Client: The target is a substrate-binding periplasmic protein from Tolumonas, possibly just one domain of it, and the binder is a nanobody.
Target sequence: MKLSWLLPAYTFIALANAAPMPLTFLSEQNPPVNYEDDRQKAAGFSVELLKLIWRQLDEPQQPIKFLPWARAYYIAQTEPGSVLFATSRTADRENMFKWVCPISTAAVALFRRKKEHFDLTSTSAINDLTIGVIRADIAEDVVIAKTYNKGRLIKARNTEQLIRLLQSGKIDMIAAYEPVVYTTIQQMGLSPVDYPKELVLQRMTDCFAFNRSTSDNVINNYQKALAKVRESGEYRNLVNHYHMLDFK
Starting nanobody: QVQLQESGGGLVQAGGSLRLSCAASGHTGIIEVVGWFRQAPGKEREFVGAIGWVSGKTSYADSVKDRFTISRDNAKNTVYLEMNNLKPEDTAVYYCAAVYAARRLRLLPEEVHYWGQGTQVTVSS

The predicted pose of the binder on its target:
Amino acid sequence: MKLSWLLPAYTFIALANAAPMPLTFLSEQNPPVNYEDDRQKAAGFSVELLKLIWRQLDEPQQPIKFLPWARAYYIAQTEPGSVLFATSRTADRENMFKWVCPISTAAVALFRRKKEHFDLTSTSAINDLTIGVIRADIAEDVVIAKTYNKGRLIKARNTEQLIRLLQSGKIDMIAAYEPVVYTTIQQMGLSPVDYPKELVLQRMTDCFAFNRSTSDNVINNYQKALAKVRESGEYRNLVNHYHMLDFK
Amino acid sequence: QVQLQESGGGLVQAGGSLRLSCAASGHTGIIEVVGWFRQAPGKEREFVGAIGWVSGKTSYADSVKDRFTISRDNAKNTVYLEMNNLKPEDTAVYYCAAVYAARRLRLLPEEVHYWGQGTQVTVSS
């Protein structure tokens, strides 16, 4: 009697690919950093960065929604799977979210006319300048803090008005967030080289703020992906295209 | 679902001092910034100053800088406005304000999520 050898059944243990964590990314309209364009598509620096992160994670694009800031912020605090992006990590916010940083390093800085020369070796020299800011913008707070509220401020409604005040000599410098200044100069058909940055007043670091229910594994994966993307030539191209300040 | 209750208003002579209190209750864990506004008769509400709920960082309107001080007592969920060297121009209803999605300390009225009922301060000359 011949014993029949049964062929061993090879059990393929398929490693199930974990389904992507279902996330919804939220922010406000804030061109050129993040916004919904004329075709109702997500656009801007932070949006393009997020697409690079998803490519790095080998994940499909996930929903991006633009809402009023307070609503986006509240949803990110309260709804599982929500992520507020392009927001500052502060002591007042630290315990409200789980953080993935940095999206970018940009600055509130002073901008001048090309042919002007200023000696800014002392803080008192800044107090002698007439500085234009957008009314109730972060740059107003930054200048007031740096000058101990002793500087001379002119408050404008928008960045285009600031640039026109600078052109006409009504102000010595603009204090503003870098990407907004250079993007506005470009939109006005002007050259950025004619309005150089003179001095960085305060660096601004934007982050992803994840709802606190998000698993630490998801946080770690996004943090690693962001770090790899920031080392890439694609990231460097985004920084240059959007006039972000990142010297690394 | 944050409630704010002001107290400490009243009549004071010019050059005098007052301390206002704002007690917060409810879901106070969402508060990022507490501020003070004031409204004189026939005028719009104007920013007075604000404090970061955790950081304790402060910002003040130019008109009150060096005369007014904002502080927080974490144990009592209470913010104080200490007003010194009061002037007749400081006469107003003072409102406590809370914001949970603050962009900066220099608040606009339309950014405020929770208002107190207000307390009257009257400075006689």
What is the site like?

Consultant: It is largely helical, with some loops. Numbering each chain sequentially, the target offers an aromatic patch at W69, Y73 and Y74, the charged pair D92 and R93, and acids at E28, D137, E140 and D141. All structures and binding outcomes here come from computation, not experiment. Each candidate is built on, and compared with, the best design so far, called the reference.

Client: How do the binder substitutions S55->F and L108->M change affinity?

Consultant: They probably lower it sharply. In CDR2, S55 hydrogen-bonds to target D92 through both backbone and side chain, and phenylalanine has no hydroxyl to offer. In CDR3, L108 rests against target A136. The candidate cannot be placed reliably, so its new contacts are unknown.

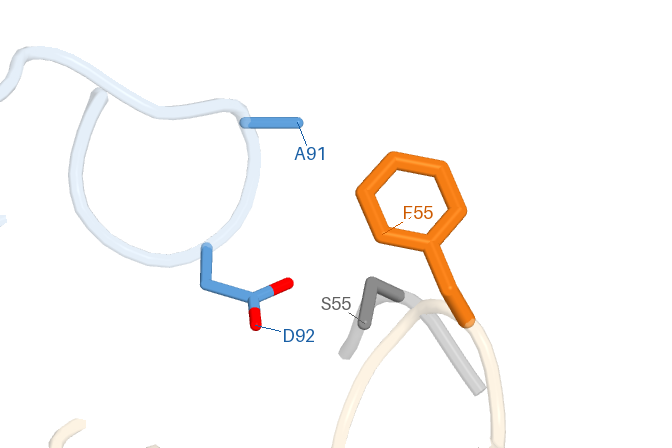
S55->F beside target A91 and D92, with the old side chain gray, the new one orange and target residues blue. Here and below, any dashes link polar atoms that lie close in one sampled model; only those that persist from model to model count as bonds in the text.

Client: Do E32->R, V54->R and R104->M favour binding or disfavour it?

Consultant: They are predicted to disfavour it strongly, leaving no dependable pose. E32 in CDR1 forms a salt bridge with target R93 and a hydrogen bond to Y73, so arginine may bring repulsion. V54 sits against target A91 and D92, while R104 hydrogen-bonds to the target's A136 backbone, which a methionine side chain cannot reproduce. Any of the three could be responsible.

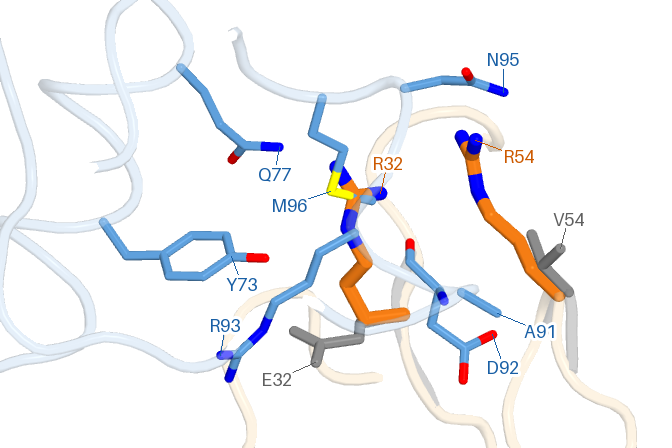
E32->R and V54->R laid onto the reference pose, near target Y73, A91, D92 and R93.

Client: True or false: E32->D with R106->F strengthens binding.

Consultant: False; modelled binding gets much weaker, and the placement is uncertain. Aspartate keeps the charge but may be too short to reach target Y73 and R93. R106 in CDR3 lies along target E140, D141 and I144, a mostly acidic surface that plausibly suits phenylalanine less well.

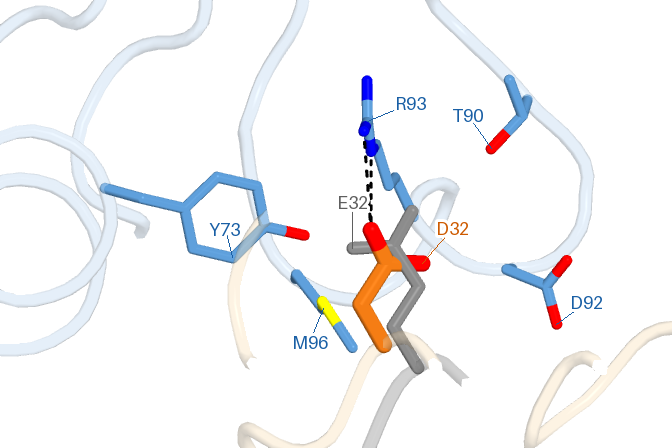
E32->D near target Y73, D92 and R93.

Client: Do S55->R, Y100->T and L108->A raise, lower or preserve binding?

Consultant: They are expected to lower it greatly. Arginine replaces the small hydroxyl that meets target D92, threonine removes the ring lying against target Y74, and alanine shortens the side chain at target A136. No trustworthy pose emerges to separate these effects.

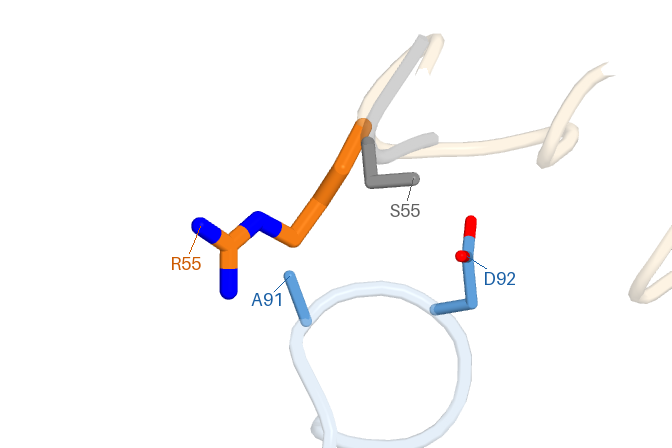
S55->R laid onto the reference pose, beside target A91 and D92.

Client: True or false: V54->T with R103->K would boost affinity.

Consultant: False; predicted affinity drops steeply, with no credible docking. R103 pairs with target E28 and leans on W69. Lysine keeps the charge but lacks the flat guanidinium group, which may serve both partners. Threonine also adds polarity against target A91 and D92, so the blame is unresolved.

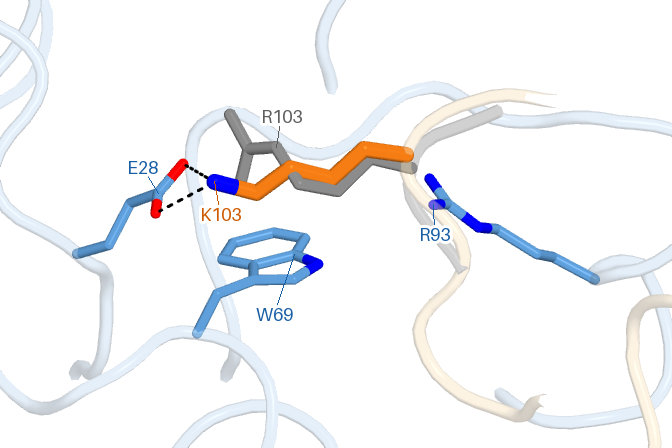
R103->K near target E28, W69 and R93.

Client: How would you characterise G52->D, S55->T and R104->L?

Consultant: Very unfavourable: computed binding suffers and the pose becomes doubtful. G52 only grazes target D92, and aspartate would bring like charges together. Threonine may crowd the bonds made by S55, and leucine gives up R104's hydrogen bond and its charge beside target D137. These are all inferences.

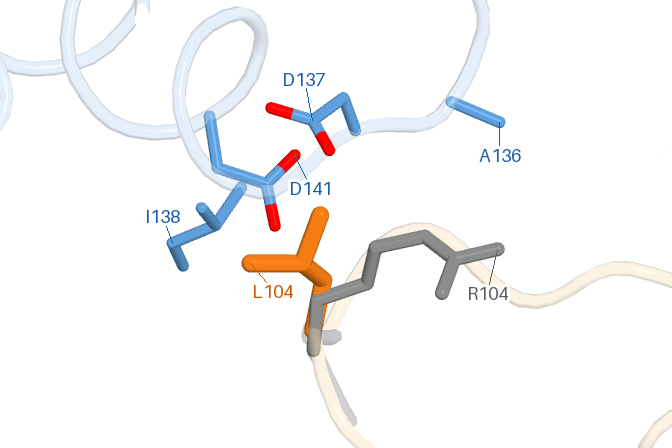
R104->L laid onto the reference pose, near target A136, D137, I138 and D141.

Client: How does L108->M alone change affinity?

Consultant: It probably leaves it about unchanged, so the reference stays. Leucine rests against target A136, whereas methionine just brushes R135 and A136. That tolerance suggests S55->F was the main problem in the earlier pairing.

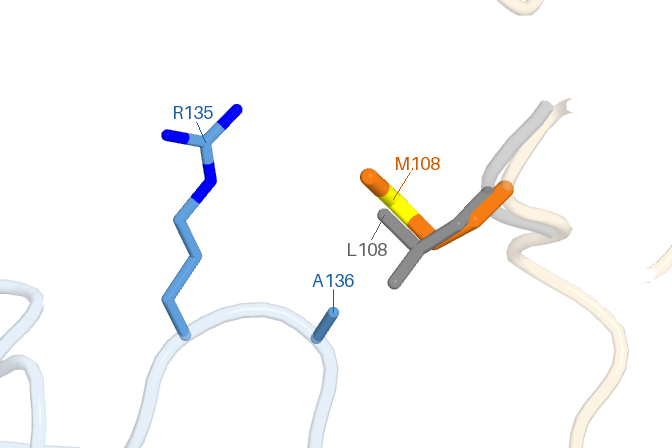
L108->M beside target R135 and A136.

Client: Do R106->S and L108->I favour binding or disfavour it?

Consultant: They disfavour it in the prediction, though less severely than the earlier losses. Serine is probably too short to cover target E140, D141 and I144, and branched isoleucine may fit differently at A136. Without a reliable pose, neither explanation is secure.

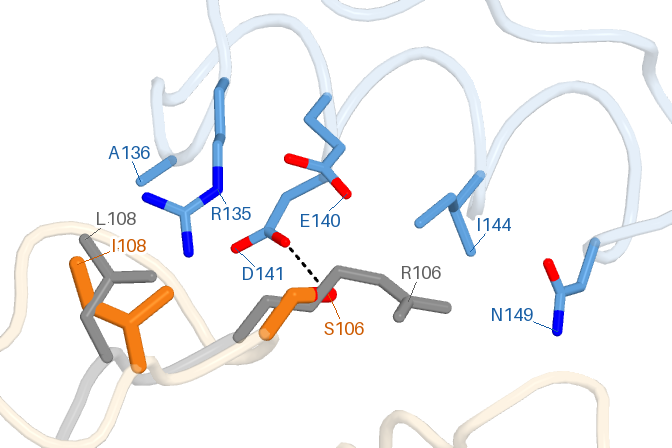
R106->S and L108->I near target R135, A136, E140, D141 and I144.

Client: True or false: H27->Q with E32->Q strengthens binding.

Consultant: True, predicted binding improves, and this becomes the reference. Binder position 27 makes no lasting contact before or after. Q32 gives up the salt bridge to target R93, keeps the Y73 hydrogen bond and settles against D92. A neutral amide of glutamate's length may sit more comfortably beside that acid, though neither substitution is tested alone. Elsewhere, binder R104 gains salt bridges to target E140 and D141, while framework K65 stops resting against target N149.

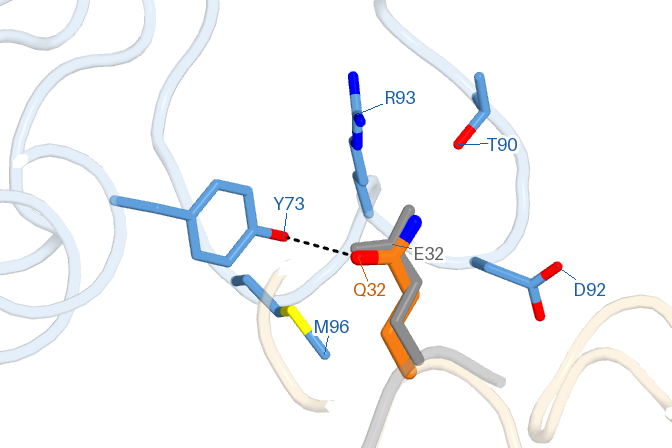
E32->Q near target Y73, D92 and R93.

Client: Do T28->I, V54->M and H113->Q raise, lower or preserve binding?

Consultant: They are predicted to raise it, and all three carry forward. M54 keeps valine's backbone hydrogen bond and close contact with target D92, but loses A91. Binder position 28 stays free of steady contacts, and 113 skims target A70 either way. Binder Q32 switches its hydrogen bond from target Y73 to R93, and R104 lies less closely against target D141. These contacts don't clearly explain the gain.

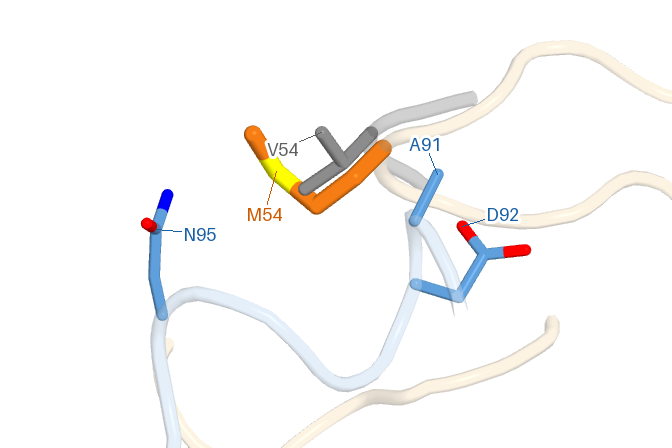
V54->M near target A91, D92 and N95.

Client: True or false: G52->L with L105->M would boost affinity.

Consultant: False; expected affinity falls a long way, and no convincing pose remains. Binder G52 and L105 only lightly touch target D92 and D141, respectively. Both candidates that replace this glycine fare badly, so CDR2 may need its small size or flexibility, although each carries other substitutions.

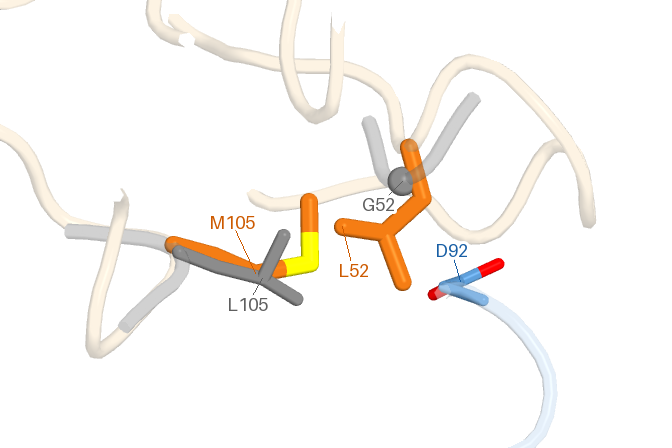
G52->L and L105->M, with target D92 drawn.

Client: How would you characterise Y100->H?

Consultant: Unfavourable: modelled binding suffers. Histidine still lies against target Y74, and binder I30 and R104 gain contact with target Y74 and D141, respectively. However, binder Q32 loses its hold on target D92 and R93. The larger tyrosine ring may better support the arrangement of neighbouring loops.

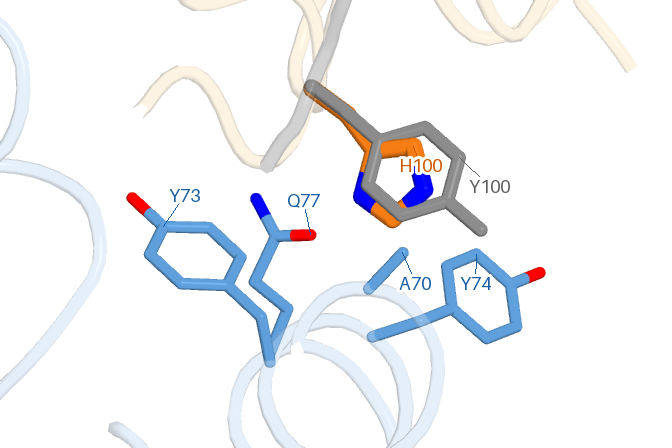
Y100->H near target A70, Y73, Y74 and Q77.

Client: How do M54->K and A101->T change affinity?

Consultant: They probably lower it a great deal, and the candidate finds no dependable placement. Binder A101 nestles against target A70 and Y73 with its backbone bonded to W69, so threonine may be too bulky. Lysine might seem suited to target D92, but the hydrogen bond from position 54 uses the backbone and needs no charge. Either substitution could be at fault.

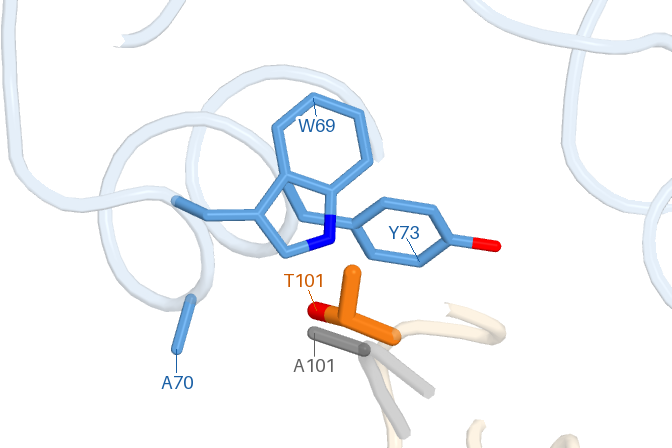
A101->T laid onto the reference pose, near target W69, A70 and Y73.

Client: Does V34->M favour binding or disfavour it?

Consultant: It favours it in the prediction, and is kept. Neither side chain at this CDR1 position makes steady contact with the target. Binder I30 gains contact with target Y74, and Q32 sits less snugly against target R93. Methionine may reshape the loop from within, but the contacts leave the cause open.

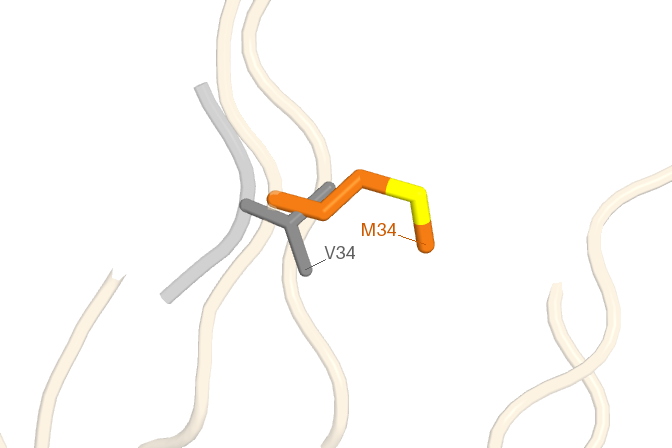
V34->M, with no target residue close enough to be drawn.

Client: Which design comes out best overall?

Consultant: That one, carrying H27->Q, T28->I, E32->Q, V34->M, V54->M and H113->Q. Its predicted binding is far better than the start's, with moderate confidence in the interface.
Final nanobody: QVQLQESGGGLVQAGGSLRLSCAASGQIGIIQVMGWFRQAPGKEREFVGAIGWMSGKTSYADSVKDRFTISRDNAKNTVYLEMNNLKPEDTAVYYCAAVYAARRLRLLPEEVQYWGQGTQVTVSS

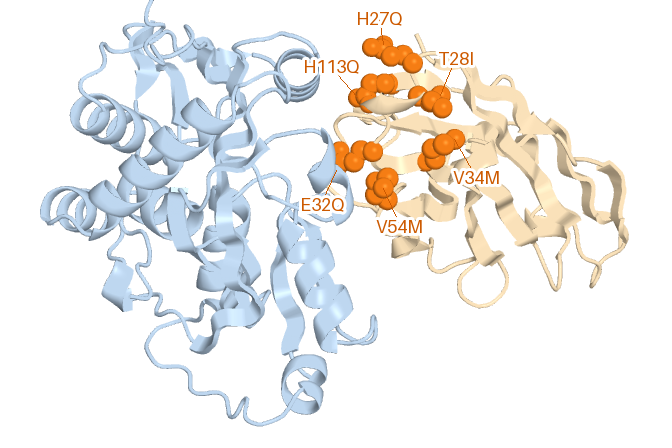
The final complex, with the target pale blue, the binder pale orange and side chains that differ from the start as orange spheres.

Client: So what does this target want from a binder?

Consultant: The predictions favour a CDR2 that grips target D92 through the backbones of W53, M54 and S55, plus the serine hydroxyl. In CDR1, neutral Q32 hydrogen-bonds to target Y73 and R93 in the final model, while hydrophobic I30 meets Y74 and Q77.

In CDR3, they favour tyrosine at 100 against target Y74, and small alanines at 101 and 102, whose backbones bond to target W69 and R93. Arginines suit the acids: binder R103 pairs with target E28, and R104 with E140 and D141. Leucine or methionine serves at 108, beside target A136.

Avoid histidine at binder position 100 and, very likely, phenylalanine at 55. The evidence from combined substitutions is less certain, but it discourages enlarging G52 or A101, placing positive charge at 32, 54 or 55, and replacing the arginines at 103, 104 or 106.